Reading the interface of a minibinder against a Lactobacillus hydrolase

The starting design is a helical minibinder of 66 residues, modelled against an alpha/beta domain hydrolase from Lactobacillus.

Target sequence: MKQKIQFKRDGLTLVGELTTPDKPDSFDLVILMYGFGGPVTPPNANTLLPDLAKMLGEAGLATLLFDFAGHNGSEGQIEDMTVLNGIADANAALQYVLHEVAGVKRIFLLGHSQGGVIASMLAGYYPDKIAKLVLLAPAATLVDDAKIGECQGNRYDPDQMPEQLEFPGGWKLNSFYFRTARFLNIYEVARNFEGPVLALHGSDDQIVNNYASRHYQAIYKHCERHLIEGSDHGLRINRQEVFDRVGNFLAKED

Starting design: DDDDIEDAFLSVIDEDDEEEYIKRFFKAAKEIIKKSNGNDPPLEIRVLLIANRVMYAAWKKQKKKK

Co-folded model of the target and the binder:
């Protein structure tokens, strides 16, 4: 059953799609988190998470795929995006699952790119609430990028940051994103999660060096990591391997 | 105790130095968590969310001065 859902974060209404199995009455649930720019840029170019949600639903998992503030159907402005605001949004989604969704047995988190960073930190804040974590091309390099004045190939002076940085397609991002991103303690928080972790990364990722997922593997107690040969940041090459590995990982009994 | 946490962050605001107060917010967050024995994940997320709200509001106000 598919449902459009809403929940609040600091007065902003966020929207998502909750898909629950018709049977059984008790199920595991995956919260899926988009990366930088989410479904807004470019339209229909990023099908990874919607296609994953569909595959997981066919395998009997519930899925929640939501829009971060300022993205697609959610309130807010995309220019106000920060990783911290994204963590706040993801926390609100988790609270919705914990308090409003009947029948949830275990909660899994899955994140792509910046959504991987957000998922890893949320699991670190709630290690007793999250059973498994999936990281797809996790963008932990964003901290160092903000320190050296770089974002997705765009350079700026980190000591004299512009008020906004403009991206392809004409959308803009307030420099508050970079001013806060440079201080994130991603791995220090993430390591508090001690459950199973799967990390997948394209061997040819030109946006996020795949060292980031190796660093995650090094700090986690139970992390299996795979490079997807020839694949890019969107994991568009060998995508069936991505689906198979995620599906098998989430189906395993712990 | 959320009011005490918020008050700590409000005391960090320096409307004349946007770059420096953000750094002080993260430092203050670490100190609050450290005093609570550092391994209380619900406290950590509460501190983060309060800091984010206060820091974002302060940043928006300071843009009006520029």
């Amino acid at each position: 059953m598919k449902q459009k859902i809403q929940f609040k974060r600091d007065g902003l209404t966020l929207v998502g799609e909750l898909t629950t199995p018709d049977k059984p009455d008790s199920f595991d649930l995956v919260i899926l988190m988009y990366g930088f720019g989410g479904p807004v840029t470019p339209p229909n170019a990023n099908t990874l998470l919607p296609d994953l949600a569909k595959m997981l639903g066919e395998a009997g998992l519930a899925t929640l795929l939501f829009d971060f503030a300022g993205h697609n159907g959610s309130e807010g402005q995309i220019e106000d995006m920060t990783v911290l605001n994204g963590i706040a949004d993801a926390n609100a989604a988790l609270q919705y699952v914990l308090h409003e969704v009947a029948g949830v047995k275990r909660i899994f988190l899955l994140g792509h790119s910046q959504g991987g960073v957000i998922a890893s930190m949320l699991a670190g804040y709630y290690p007793d609430k999250i059973a498994k974590l999936v990281l797809l091309a996790p963008a932990a390099t964003l901290v160092d990028d903000a320190k050296i004045g770089e974002c997705q190939g765009n350079r700026y002076d980190p000591d004299q940051m512009p008020e906004q940085l403009e991206f392809p397609g004409g959308w803009k991002l307030n420099s508050f994103y970079f001013r806060t991103a440079r201080f994130l303690n991603i791995y220090e928080v993430a390591r508090n999660f001690e459950g199973p972790v799967l990390a997948l990364h394209g061997s040819d990722d030109q946006i996020v060096n795949n060292y980031a997922s190796r660093h995650y593997q090094a700090i986690y107690k139970h992390c299996e990591r795979h490079l997807i040969e020839g694949s890019d940041h969107g994991l568009r090459i060998n995508r069936q391997e991505v689906f198979d590995r995620v599906g098998n990982f989430l189906a395993k009994e712990d | 105790d959320d009011d005490d946490i918020e008050d700590a962050f409000l005391s960090v605001i320096d409307e004349d130095d946007e770059e420096e107060y953000i750094k002080r917010f993260f430092k203050a967050a670490k100190e609050i968590i450290k005093k609570s024995n550092g391994n209380d994940p619900p406290l950590e997320i509460r501190v983060l969310l309060i800091a984010n709200r206060v820091m974002y509001a302060a940043w928006k106000k300071q843009k009006k001065k520029k």

The binder's third helix lies along the target, with Ile45, Leu48 and Leu49 covering a patch formed by target Leu84, Ile87, Ala88, Asn91, Tyr125 and Tyr126. Further along it, Met55, Tyr56 and Trp59 meet target Phe176, while the second helix and the loop before it reach target Arg179 and Phe183. Every structure and outcome here comes from computation, not experiment. Each candidate is compared with its parent, the best design so far.

The first candidate, F26M, replaces a second-helix ring that rests against target Phe183. Predicted binding is reduced. Methionine still reaches Phe183, but a flexible chain may fit there less well than a flat ring, and binder Glu18 loses its packing against target Arg179.

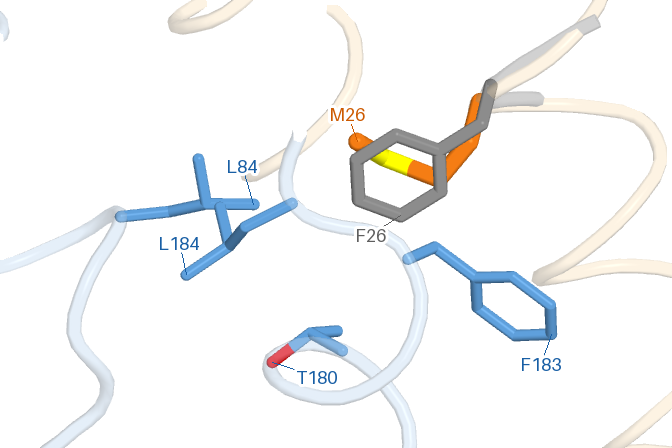
F26M beside target Leu84, Thr180, Phe183 and Leu184, with the old side chain gray, the new one orange and the target blue. Each close-up shows one of several predicted models, with close polar atoms joined by dashes; some don't hold up in repeat predictions, and the text doesn't count them.

Next come E18V, I22M and M55I. Glu18 forms a salt bridge with target Arg179, Ile22 sits among Phe176, Arg179, Thr180 and Phe183, and Met55 touches Phe176 and Thr180. The candidate ranks lower. Met22 keeps the same neighbours, but Val18 cannot form the bridge and the shorter Ile55 misses Thr180. Either loss could contribute.

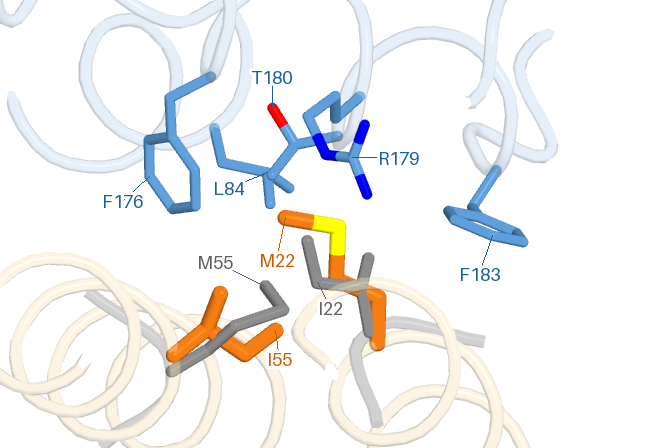
I22M and M55I near target Phe176, Arg179, Thr180 and Phe183.

I22H changes that same isoleucine, together with P41V, at a proline against target Tyr125 and Pro127, and N52L, at an asparagine that touches Leu84 and hydrogen-bonds to Asn85. The modelled interaction gets much weaker, with no reliable placement of the binder. A polar ring at 22 or the missing hydrogen bond might be responsible.

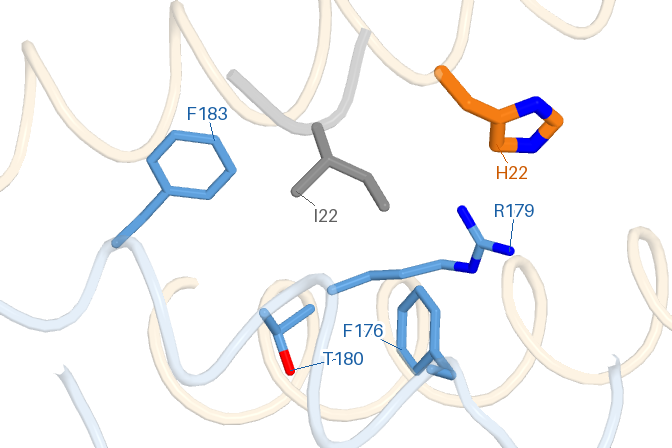
I22H, overlaid on the parent's pose, among target Phe176, Arg179, Thr180 and Phe183.

Another candidate combines I22W, I45Y and Y56K. Besides Ile22, this alters Ile45, which contacts target Asn91, Tyr125 and Tyr126, and Tyr56, which hydrogen-bonds to Asp80 and leans on Phe176. It ranks far lower, and its position on the target is uncertain. The larger rings may crowd their sites, though no single mutation can be blamed.

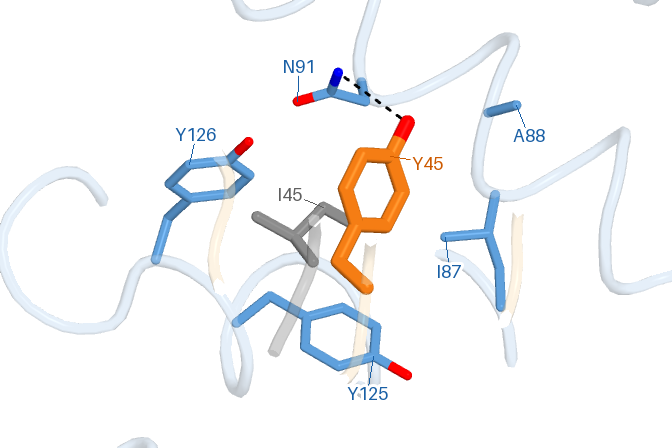
I45Y with target Ile87, Ala88, Asn91, Tyr125 and Tyr126.

I45L alone swaps the isoleucine beside target Asn91 and the two tyrosines for its isomer. Predicted binding is improved, and this becomes the parent. Leu45 keeps those partners, while binder Pro42 now reaches target Tyr126 and binder Arg53 reaches Asp10. Some packing is lost at binder Glu18, Pro41 and Leu48. Moving the side chain's branch point may let the helix settle differently.

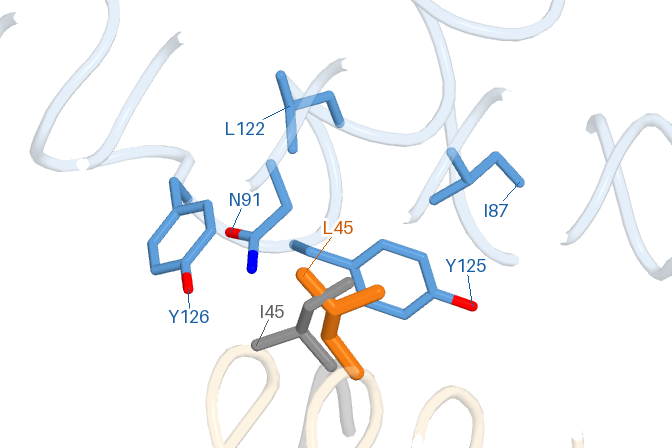
I45L with target Ile87, Asn91, Leu122, Tyr125 and Tyr126.

L45E puts a carboxylate in place of that leucine, between the same neighbours. The modelled interaction becomes much weaker, and no dependable pose remains. This single mutation suggests that the site cannot compensate for stripping water from a negative charge.

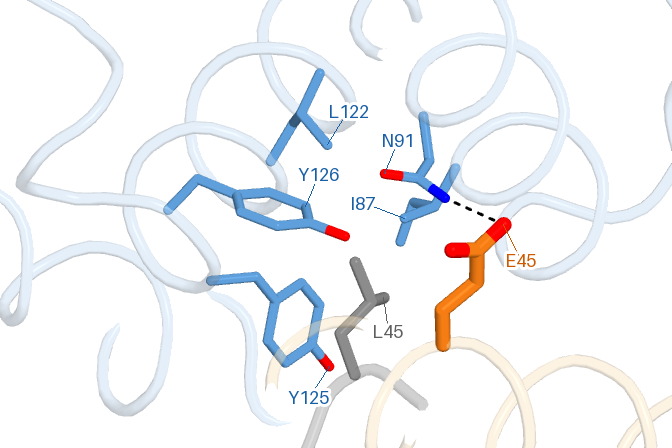
L45E with target Ile87, Asn91, Leu122, Tyr125 and Tyr126.

The following candidate carries E19D, Y56F and K60R. In the parent, Glu19 pairs with target Arg182, while Tyr56 hydrogen-bonds to target Asp80 and Lys60 forms a salt bridge with it. Predicted binding is essentially unchanged, so the parent stays. Asp19 bridges to both Arg179 and Arg182, Phe56 keeps its packing without the hydrogen bond, and Arg60 finds no lasting partner. Gains and losses may cancel.

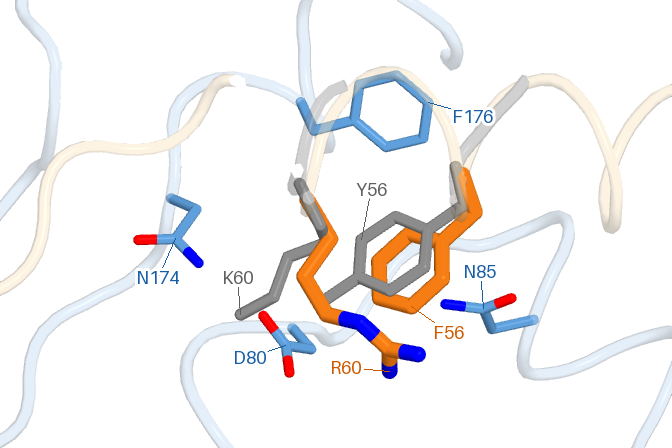
Y56F and K60R near target Asp80, Asn85, Asn174 and Phe176.

E44A shortens a glutamate that lies against target Tyr125. The candidate ranks level with the parent and is not kept. Alanine still touches the ring, suggesting that the base of the side chain supplies the useful contact.

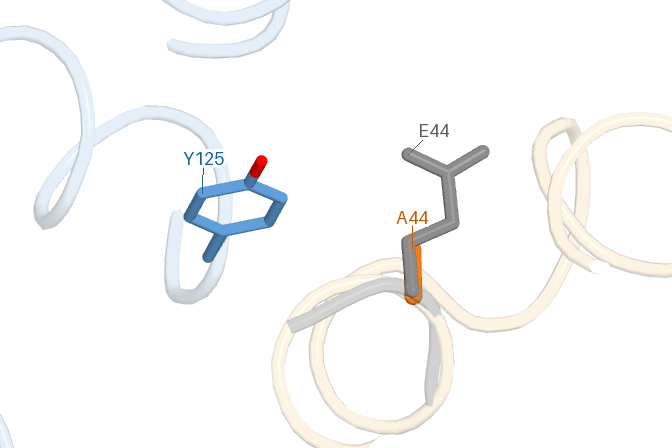
E44A beside target Tyr125.

K23Y, L49E and K63P arrive together. Lys23 touches target Phe183, Leu49 covers Ala88 and Asn91, and Lys63 has no consistent partner in this parent. Predicted binding is sharply reduced. Tyr23 retains Phe183, and Glu49 keeps Ala88 and hydrogen-bonds to Asn91, but binder Lys60 loses its bridge to Asp80. Burying a charge at 49 or disturbing the helix with Pro63 could each be costly.

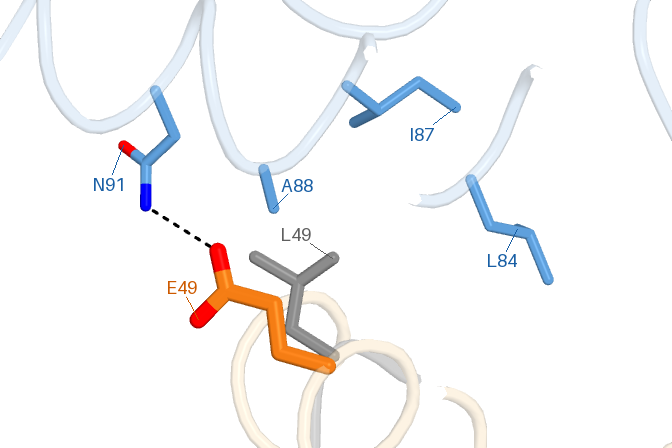
L49E with target Leu84, Ile87, Ala88 and Asn91.

K23P, P42E and E44A then change residues that touch target Phe183, Tyr126 and Tyr125, respectively. The modelled interaction gets stronger, and all three pass into the new parent. Each position keeps its contact, and Glu42 adds a salt bridge to target Lys129 and a backbone hydrogen bond with Tyr125. Unlike proline, glutamate has a backbone NH to donate, which may help. E44A alone made no difference, but the effects of Pro23 and Glu42 cannot be separated.

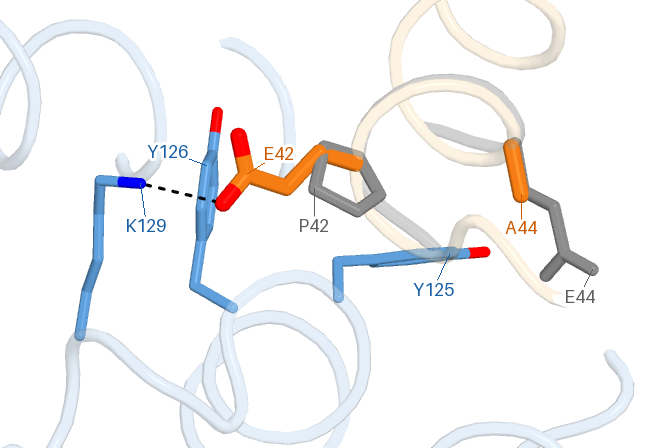
P42E and E44A near target Tyr125, Tyr126 and Lys129.

E42R reverses the charge facing target Lys129, L45I restores isoleucine beside the tyrosines, and Y56E replaces the ring against Asp80 and Phe176. The ranking holds steady, as does the parent. Arg42 loses the backbone bond and sits near the like-charged Lys129, but pairs with target Asp128. Ile45 keeps the same partners, and Glu56 hydrogen-bonds to Asn85 while approaching the negative Asp80. Acidic and basic neighbours may give position 42 a partner for either charge.

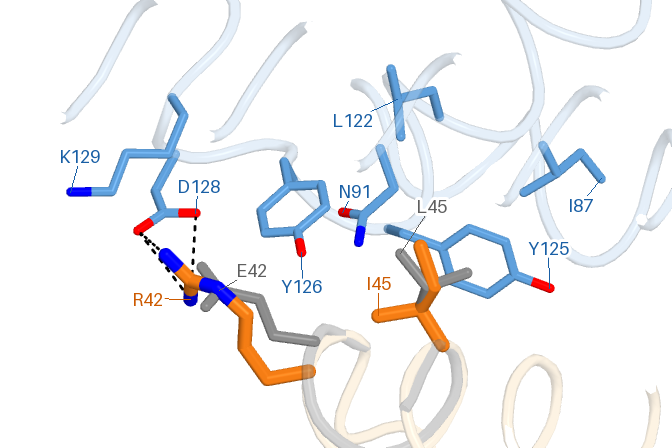
L45I and E42R near target Asn91, Tyr125, Tyr126, Asp128 and Lys129.

I22L, L45D and M55K alter three nonpolar residues: Leu45 at the target's tyrosines, and Ile22 and Met55 at its Phe176. This candidate ranks much lower and cannot be docked with confidence. Asp45 fits the pattern of L45E, although the other two mutations may add to the loss.

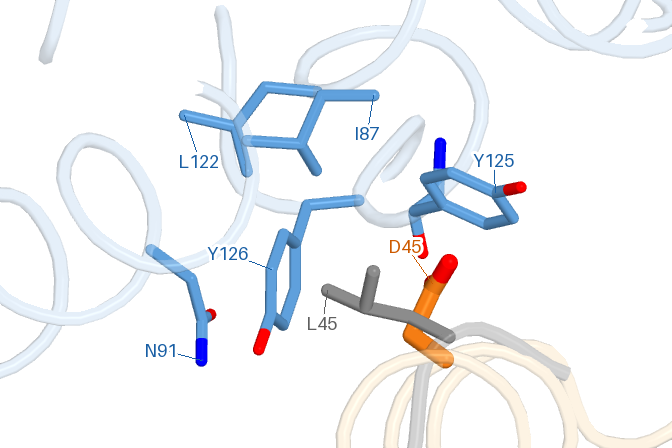
L45D, overlaid on the parent's pose, with target Ile87, Asn91, Leu122, Tyr125 and Tyr126.

W59Y exchanges a tryptophan that now lies against target Phe176 and Arg179. Predicted binding is unchanged, and the mutation is set aside. Tyr59 keeps Phe176 and trades Arg179 for packing and a hydrogen bond with Asn174, so the smaller ring seems sufficient.

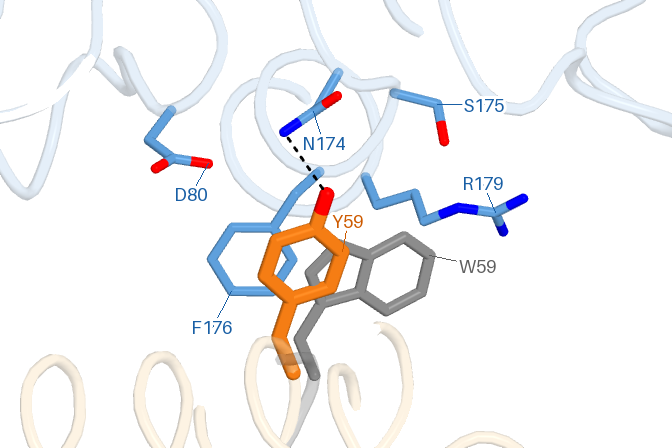
W59Y near target Asn174, Phe176 and Arg179.

D17E and S36G, at positions with no regular target contact, accompany Y56Q at the tyrosine beside Asp80 and Phe176. The modelled interaction stays much the same, and the parent is retained. Glu17 and Gly36 remain uninvolved, while Gln56 touches Phe176 and hydrogen-bonds to Asn85 instead of Asp80. Position 56 apparently does not need a ring.

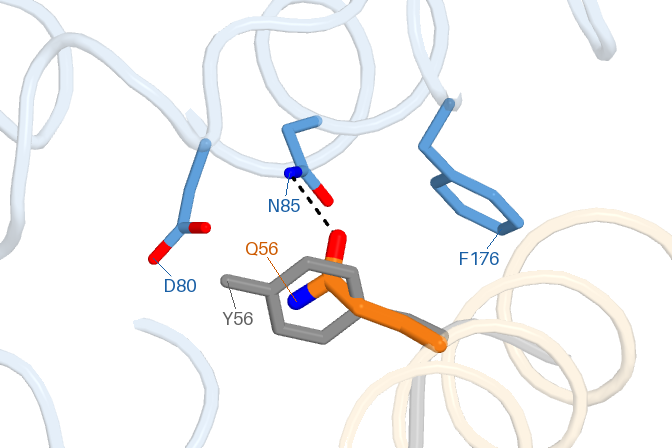
Y56Q with target Asp80, Asn85 and Phe176.

N39D changes a loop residue that only grazes target Asn192, and comes with Y56E and W59Y at the two rings touching Phe176. The candidate ranks alongside the parent without replacing it. Asp39 has no stable contact, and Tyr59 lies against Asn174 and Phe176. Glu56 again bonds to Asn85, perhaps offsetting repulsion from Asp80.

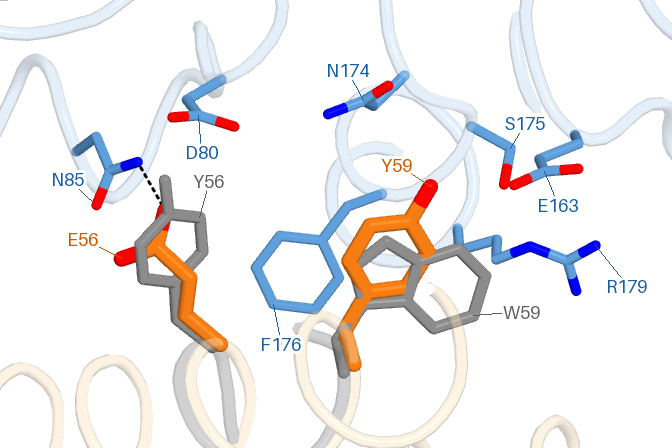
W59Y and Y56E near target Asp80, Asn85, Asn174 and Phe176.

The same Y56E and W59Y are then combined with E19Y, which replaces a glutamate that touches and forms a salt bridge with target Arg179. Predicted binding is improved, and all three are kept. Tyr19 lies against Arg179 and Glu163 and hydrogen-bonds to the latter, while positions 56 and 59 behave as before. Since that pair gave no gain alongside N39D, Tyr19 is the likeliest source, though it is never tested alone.

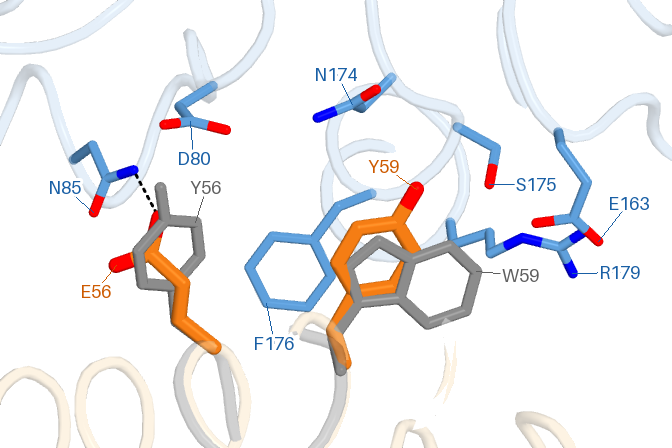
W59Y and Y56E near target Asp80, Asn85, Glu163, Phe176 and Arg179.

This candidate is the best overall and ranks far above the start, with a confidently predicted interface. It carries E19Y, K23P, P42E, E44A, I45L, Y56E and W59Y.

Final design: DDDDIEDAFLSVIDEDDEYEYIPRFFKAAKEIIKKSNGNDPELALRVLLIANRVMEAAYKKQKKKK

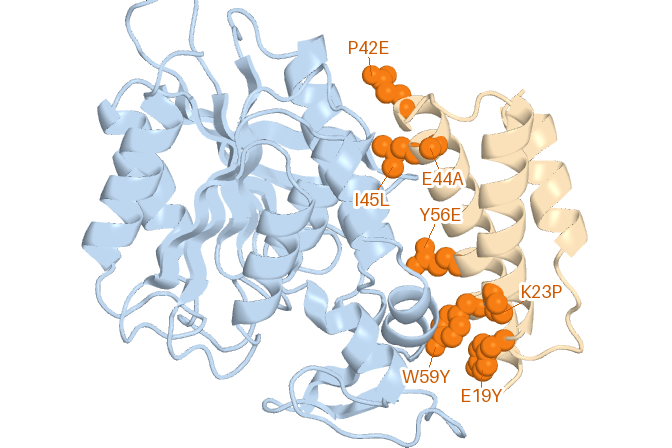
The final complex, with the target pale blue, the binder pale orange and the side chains that differ from the start as orange spheres.

The predictions favor a binder with nonpolar cover over two target patches. At Asn91, Tyr125 and Tyr126, binder position 45 does best with leucine and tolerates isoleucine, with Leu48 and Leu49 extending the cover to target Leu84 and Ala88. At target Phe176, Thr180 and Phe183, the models prefer phenylalanine to methionine at binder position 26. Ile22, Met55 and the hydrogen-bonding Asn52 are worth keeping, although they change only in combinations.

Around these patches there is more freedom. Binder position 44 accepts alanine, 59 takes tryptophan or tyrosine, and 56 takes aromatic rings, glutamine or glutamate. Tyrosine at 19, facing target Glu163 and Arg179, and glutamate at 42, facing Lys129, each belong to combinations with improved predicted binding. The clearest thing to avoid is a negative charge at 45. Charges at 49 or 55, bulky rings at 22 or 45, and proline late in the third helix are also suspect, on the weaker evidence of combined mutations.